Nanobody mutations against a Pseudanabaena eCIS core domain-containing protein

The target was an eCIS core domain-containing protein from Pseudanabaena: MTLALVATIGMSDVRFFADSETKSSLADEAWGQAGSIAYQAAARTMRSKNGEGVPLENVQKRYLRRYFLNYIDRVQIIYNAQMMDRWILGNVAVHFGQVETIAQTYCDRIYLRDDYKSEDAKQLSVLAHEMVHVRQCFQNGGLDQFGYQYFVEYKRAKQKYENNLMEREAYDIQSRFAKNNQ

The starting nanobody, numbered sequentially along its chain, was: QVQLQESGGGLVQAGGSLRLSCTTSGFTSDNAALSWFRQAPGEEREFVGAIRLSDGGTYYADSVKGRFTISRDNAKNTFYLQMNSLKTEDTAVYYCAAFVVDIDSSGNLLMNFYWGQGTQVTVSS

A model of the two together, with the target as the first chain:
Amino acid sequence: MTLALVATIGMSDVRFFADSETKSSLADEAWGQAGSIAYQAAARTMRSKNGEGVPLENVQKRYLRRYFLNYIDRVQIIYNAQMMDRWILGNVAVHFGQVETIAQTYCDRIYLRDDYKSEDAKQLSVLAHEMVHVRQCFQNGGLDQFGYQYFVEYKRAKQKYENNLMEREAYDIQSRFAKNNQ
Amino acid sequence: QVQLQESGGGLVQAGGSLRLSCTTSGFTSDNAALSWFRQAPGEEREFVGAIRLSDGGTYYADSVKGRFTISRDNAKNTFYLQMNSLKTEDTAVYYCAAFVVDIDSSGNLLMNFYWGQGTQVTVSS
């Protein structure tokens, strides 16, 4: 269902999000500002729900350094994290895909639902995905700029998580990482 | 209940100044932005600028940078749009808007957008 067909209650509440294609630059700024605020609020909430993180283990760094050398020493990992399971805009859930239910990244902090698993291929693959978001956050200049760009790309992808270019980059690198570590 | 009310619109000569006000109520979260949008007849509603409540950061559309300033008076729950060096193309209905992020008791992130009623600004040559 397109933005223009959002439920009656939600139409006036999300009207500036409903710009389709020809006005994307004007709607982009509104989406970007929303993303900046939402990500910063989520990051604060995640910090309050969870304790301090730990650095990547040396074995994890060995697997990840090929793609993330400049970032592997700049992150904290929170295992067994209490996650923020849903983001709701008006009365509609925002879909962030299935990976976001097992891992979430807020700049230099990666929250994992599961405990540490030494040399586990699945957990390393998830970490590679989240490390792309770490890189994106630093390259954008911080969490507010990351959130801005993430929501702009989400809007441009017509609110389809799998078409968000920032997620496609993360899945592409994750796929290459998995092949190189088989 | 979130409520927004604009005031201060009117007729002004090109090159002049005008200050719009938006009185807000019904939310307590610092995880919010207050924004100004405008809509000229026959045009789409466009972003003018915003202030983020958590840190006071301001953001402006390129068309108004250097001419418009957003500020807040926390004691009065009021935001302002100071419009200087007005041009005829600034003629529009100006809307105050709020984007509010709340966390519910289950830990969900709730995002809502609210509009005011609008106030007319007319810039004559």
């Amino acid at each position: 269902m397109t933005l223009a067909l959002v439920a009656t209650i939600g139409m006036s509440d999300v009207r500036f999000f409903a710009d389709s294609e020809t006005k994307s630059s004007l709607a982009d700024e509104a989406w970007g500002q929303a993303g900046s605020i939402a990500y910063q609020a989520a990051a604060r909430t995640m910090r309050s729900k969870n304790g301090e993180g730990v650095p990547l283990e040396n074995v994890q760094k060995r697997y990840l350094r090929r793609y993330f050398l400049n970032y592997i020493d700049r992150v904290q990992i929170i295992y067994n994290a209490q996650m923020m399971d849903r983001w709701i805009l008006g009365n509609v859930a925002v879909h962030f895909g299935q990976v976001e239910t097992i891992a979430q990244t807020y700049c230099d902090r990666i929250y994992l639902r599961d405990d540490y698993k030494s040399e586990d291929a699945k957990q390393l693959s998830v970490l590679a995905h989240e490390m792309v978001h770490v890189r994106q956050c630093f390259q954008n200049g911080g969490l507010d700029q990351f959130g801005y760009q993430y929501f702009v790309e989400y809007k441009r992808a017509k609110q389809k998580y799998e078409n968000n270019l920032m997620e496609r980059e993360a899945y592409d690198i994750q796929s290459r990482f998995a092949k190189n570590n088989q | 209940q979130v409520q927004l009310q604009e005031s201060g619109g009117g007729l002004v000569q090109a090159g002049g100044s005008l200050r719009l006000s938006c009185t807000t109520s019904g939310f307590t979260s610092d995880n919010a932005a207050l924004s100004w949008f405008r809509q000229a007849p026959g045009e789409e509603r466009e972003f003018v600028g915003a202030i983020r409540l958590s840190d006071g950061g301001t953001y402006y559309a390129d068309s108004v940078k250097g001419r418009f300033t957003i500020s807040r008076d926390n004691a009065k729950n009021t935001f302002y749009l100071q419009m200087n060096s007005l041009k005829t193309e600034d003629t529009a209905v100006y809307y105050c808007a709020a984007f509010v992020v709340d966390i519910d008791s289950s830990g969900n992130l709730l995002m809502n957008f609210y509009w005011g009623q609008g106030t007319q600004v007319t810039v004559s040559s």

All structures and binding outcomes here were computed, and none was measured.

The first mutant, G107Y, replaced a glycine in the binder's CDR3 loop that only grazed target Lys49 and Met84. The predicted verdict on G107Y was improved binding. The tyrosine lay against Thr45 and Lys49 on a target helix, probably covering surface that glycine, with no side chain, left open. This became the running best.

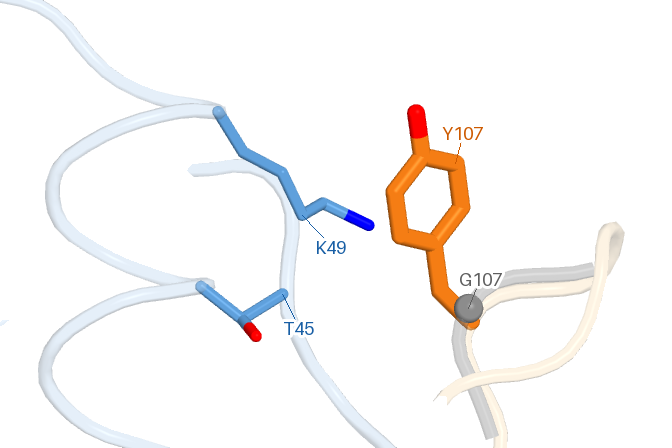
G107Y beside target Thr45 and Lys49, with the old side chain gray, the new one orange and target residues blue. Dashes in these pictures mark polar contacts in a single prediction; the description keeps to bonds found in a majority of the models.

Y107T exchanged that tyrosine, resting on target Thr45 and Lys49, for the smaller threonine. For Y107T, predicted binding was steady. Threonine kept Lys49 and traded Thr45 for target Met84, suggesting that reaching this patch mattered more than having a ring. Tyr107 stayed.

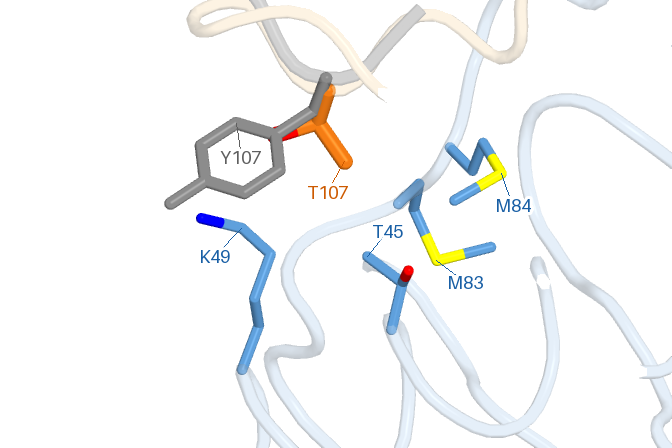
Y107T with target Thr45, Lys49, Met83 and Met84.

V101T altered a CDR3 valine seated on Ile37, Ala38 and Ala41 of the target helix. With V101T, the binder was expected to bind worse. Threonine only brushed Ile37 and Ala41, and binder Ile103, Tyr107 and Leu109 also lost contacts. Although it resembles valine in shape, its hydroxyl probably suited this nonpolar patch poorly.

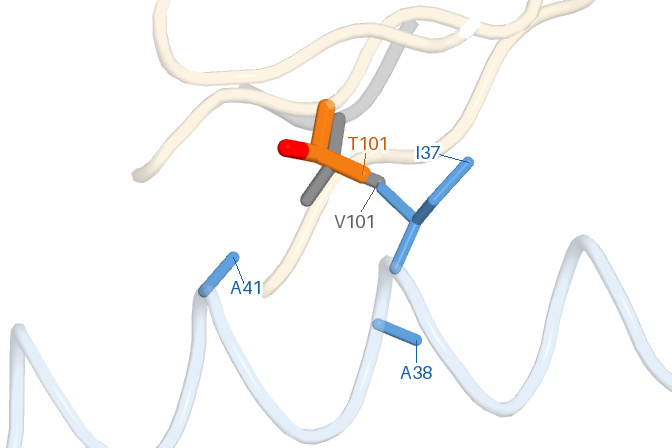
V101T with target Ile37, Ala38 and Ala41.

L109G removed a CDR3 side chain nestled among target Ala38, Ala42, Met84 and Trp87, at a position whose backbone hydrogen-bonded to Arg86 and Ile88 on a target strand. Given L109G, modelled binding dropped. The backbone bonds survived, but the leucine's packing vanished and the binder shifted. Strand pairing apparently could not make up for an empty pocket.

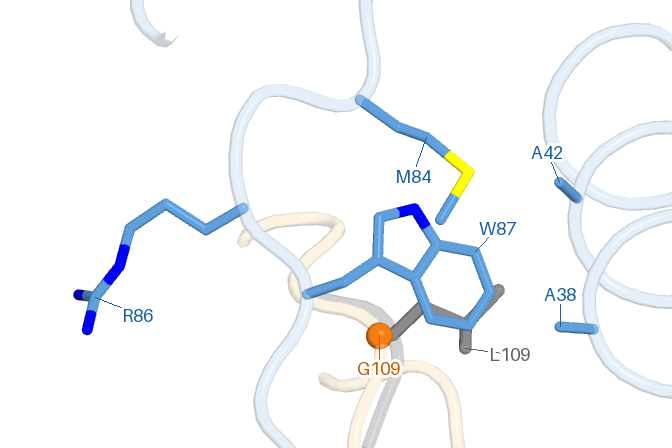
L109G with target Ala38, Ala42, Met84, Arg86 and Trp87.

V101W put tryptophan where the binder's valine met target Ile37, Ala38 and Ala41. Modelling V101W suggested poorer binding. The ring touched Ile37 and Ala41 but missed Ala38, and binder Asn31 lost its hold on target Ala41 and Arg44 as the nanobody moved. Tryptophan was probably too bulky to sit so close to the helix.

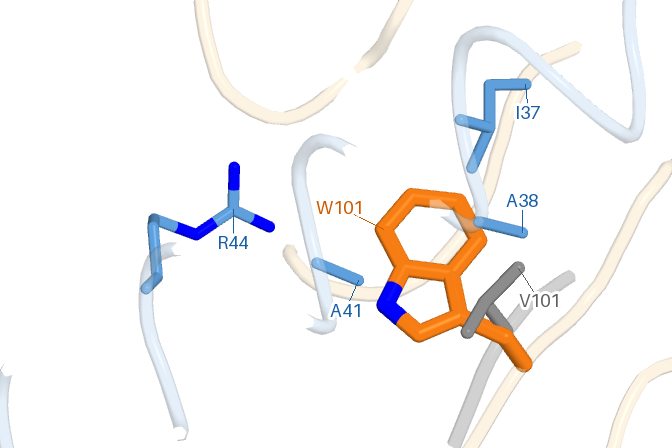
V101W with target Ile37, Ala38, Ala41 and Arg44.

L109M substituted methionine for the binder leucine enclosed by target Ala38, Ala42, Met84 and Trp87. With L109M, binding was predicted to be comparable. Despite some repositioning of the binder, methionine kept all those partners and the backbone bonds, as might suit a flexible, nonpolar chain of similar size. The running best retained leucine.

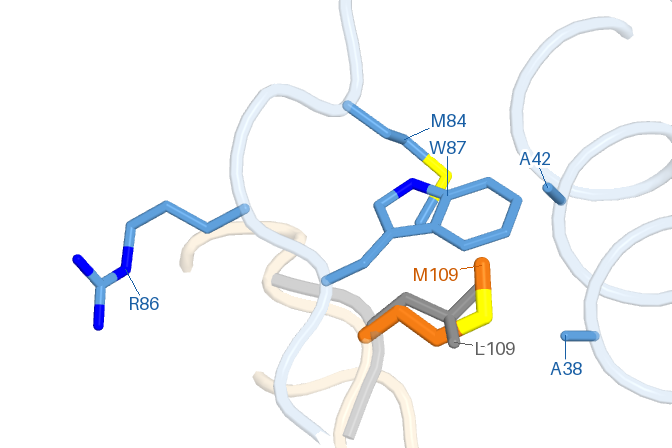
L109M with target Ala38, Ala42, Met84 and Trp87.

V101Y placed tyrosine at the binder position facing target Ile37, Ala38 and Ala41. The computed verdict on V101Y was reduced binding. Tyrosine gained a hydrogen bond to target Arg44 but gave up Ala38, and in the displaced binder Leu109 parted from target Ala42. The new bond seemingly did not repay the cost of accommodating a ring.

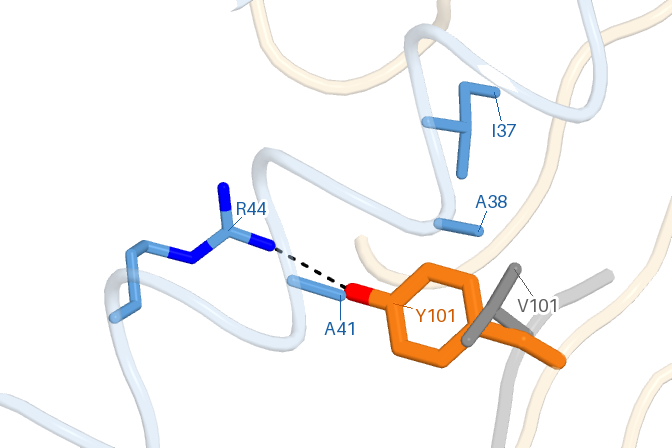
V101Y with target Ile37, Ala38, Ala41 and Arg44.

L109T introduced threonine where the binder's leucine bridged target Ala38, Ala42, Met84 and Trp87. For L109T, predicted binding was far lower. The binder moved, and this residue kept only its backbone bonds and the Trp87 contact. A short, polar branch likely fitted the greasy pocket badly, though the contacts did not explain why it fared worse than glycine.

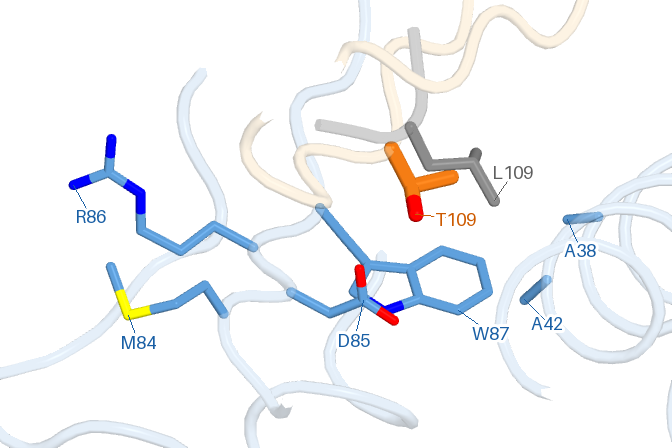
L109T with target Ala38, Ala42, Met84 and Trp87.

M111W enlarged a CDR3 methionine that lay among target Trp87, Ile88, Leu89 and Phe151 and made backbone hydrogen bonds to Ile88 and Gly90. With M111W, the binder was expected to bind far worse. Tryptophan preserved those bonds and reached target Ala34, but lost the packing on Trp87 and Ile88. The binder shifted, probably because the rigid ring could not follow methionine's path.

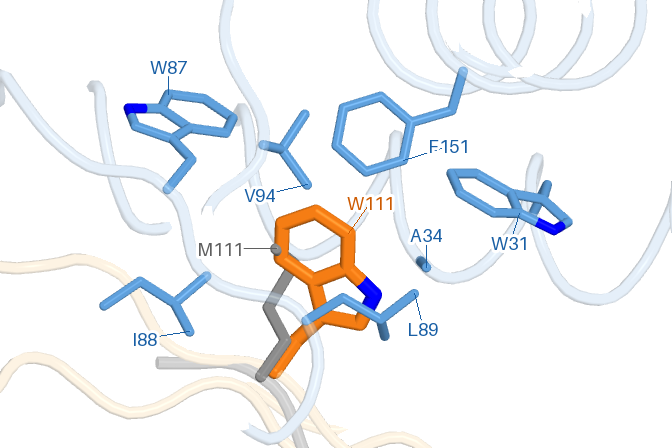
M111W with target Ala34, Trp87, Ile88, Leu89 and Phe151.

F113W changed a CDR3 phenylalanine that had only a glancing contact with target Leu5. Given F113W, modelled binding rose. Tryptophan settled against target Ala30, while the binder adjusted and its Arg52 lost a hydrogen bond to target Ser36. The larger ring plausibly closed a gap to the helix. The running best became G107Y/F113W.

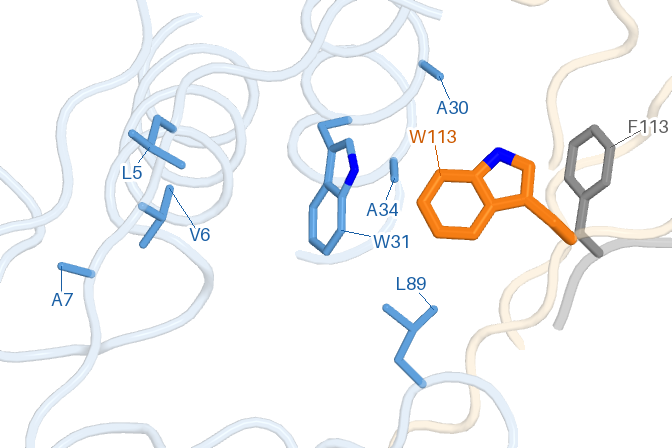
F113W with target Leu5, Ala30, Trp31 and Ala34.

N108Q lengthened a CDR3 asparagine that leaned on target Arg86. Modelling N108Q suggested unchanged binding. Glutamine kept the contact and added a hydrogen bond to Arg86, perhaps worth little because water competes for such bonds. The mutation was not carried forward.

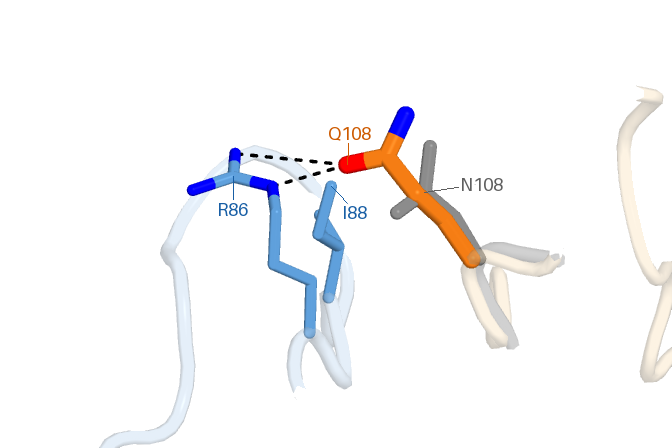
N108Q with target Arg86 and Ile88.

L109Y brought an aromatic ring to the binder leucine's place among target Ala38, Ala42, Met84 and Trp87. With L109Y, binding was predicted to be much poorer. Tyrosine reached target Thr45 and hydrogen-bonded to the Ala42 backbone, but the binder moved, and both this residue and binder Met111 lost target Ala38. The ring likely overfilled the pocket.

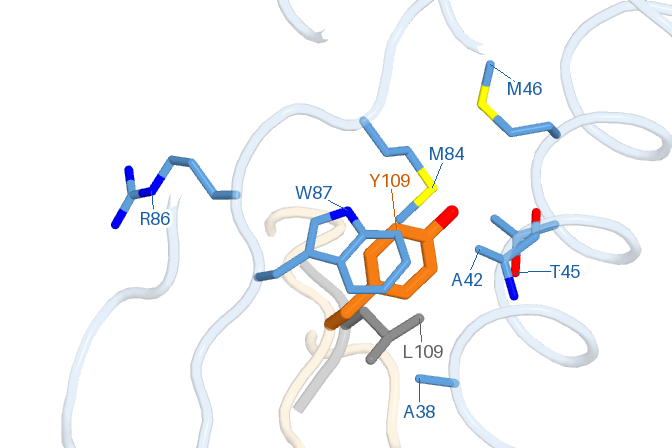
L109Y with target Ala38, Ala42, Thr45, Met84 and Trp87.

L110I moved the branch point of a CDR3 leucine lying against target Ile88. For L110I, computed binding held steady. Isoleucine covered the same residue, so either nonpolar shape seemed adequate, even though binder Ile103 and Met111 shed some packing. Leu110 remained.

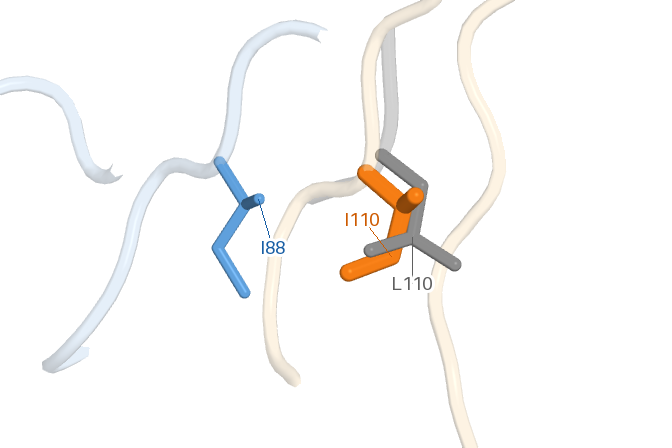
L110I with target Ile88.

F99H swapped in histidine for a CDR3 phenylalanine that touched target Ala34 and Ile37. With F99H, the binder was expected to bind worse. Histidine held Ala34 but not Ile37, and binder Arg52 lost a hydrogen bond to target Gln33. The smaller, more polar ring was probably a poorer match for this hydrophobic stretch of helix.

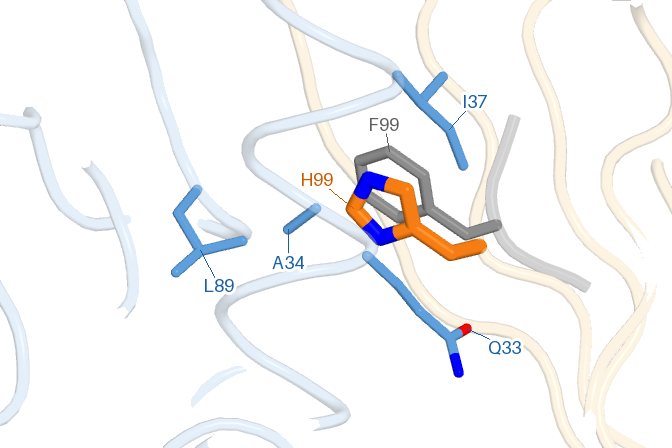
F99H with target Gln33, Ala34, Ile37 and Leu89.

R52K replaced the CDR2 arginine that hydrogen-bonded to target Gln33 and formed a salt bridge with target Asp144. Given R52K, predicted binding stayed level. Lysine maintained the salt bridge and exchanged Gln33 for target Ser36 and Ile37, suggesting that either positive side chain could serve. Arg52 was kept.

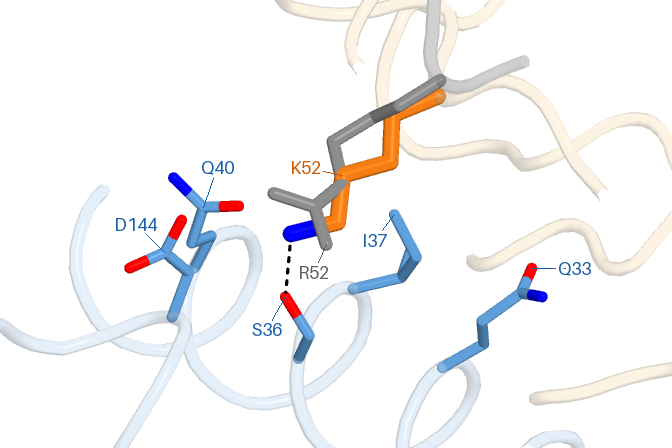
R52K with target Gln33, Ser36, Ile37 and Asp144.

M111N put asparagine in place of the binder methionine, which in the running best touched target Ala38, Trp87, Leu89 and Phe151. Modelling M111N suggested much poorer binding. In the shifted complex, asparagine kept the backbone bonds and added a hydrogen bond to the backbone of target Ile88, yet packed only against Leu89. It was likely too short and polar for the cavity.

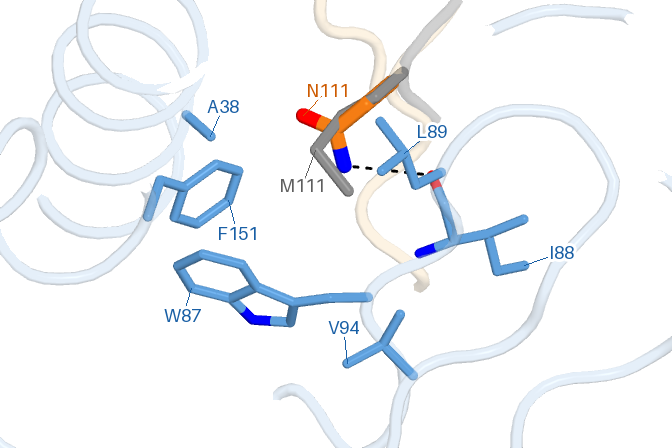
M111N with target Ala38, Trp87, Ile88, Leu89 and Phe151.

F99M traded the binder's phenylalanine on target Ala34 and Ile37 for methionine. The predicted verdict on F99M was improved binding. Methionine kept both partners while the nanobody resettled: its Ala33 met target Ile37, its Ser35 hydrogen-bonded to target Gln33, and its Phe37 reached target Glu29, although binder Phe47, Arg52 and Tyr59 gave up earlier contacts. A flexible, still nonpolar chain may have allowed a better overall fit. F99M joined the running best.

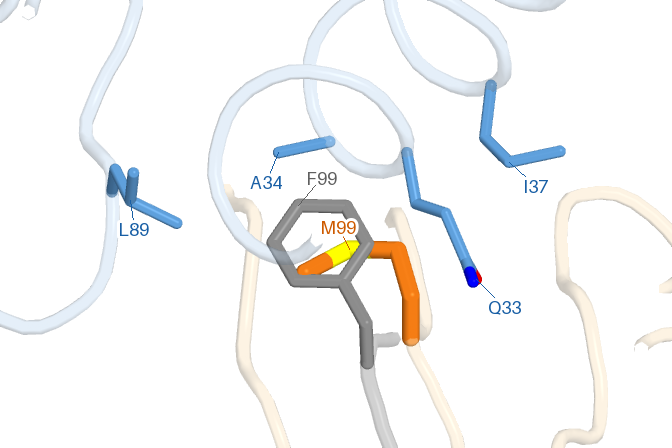
F99M with target Gln33, Ala34, Ile37 and Leu89.

The best design overall was F99M/G107Y/F113W, predicted to bind far better than the start and with a confidently modelled interface: QVQLQESGGGLVQAGGSLRLSCTTSGFTSDNAALSWFRQAPGEEREFVGAIRLSDGGTYYADSVKGRFTISRDNAKNTFYLQMNSLKTEDTAVYYCAAMVVDIDSSYNLLMNWYWGQGTQVTVSS

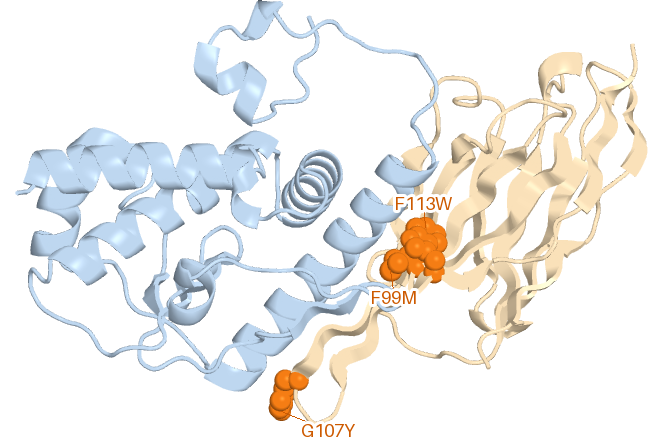
The whole final complex, with the target pale blue, the binder pale orange and the F99M/G107Y/F113W side chains as orange spheres.

The predictions favored a binder whose CDR3 paired its backbone with target Arg86, Ile88 and Gly90 while filling the nonpolar space between that strand and the helix. Binder positions 109 and 111 were the most sensitive, with leucine or methionine preferred at 109 and methionine at 111. Along the helix, the models favored compact valine at binder position 101, methionine at 99, tryptophan at 113, and a side chain at 107 able to reach target Lys49. Either arginine or lysine at binder position 52 served opposite target Asp144, and binder positions 108 and 110 tolerated conservative swaps.

The changes to avoid, by these predictions, were polar side chains at binder positions 99, 101, 109 and 111, large rings at 101, 109 and 111, and an empty pocket at 109. An extra hydrogen bond did not rescue a side chain that fitted these nonpolar sites poorly.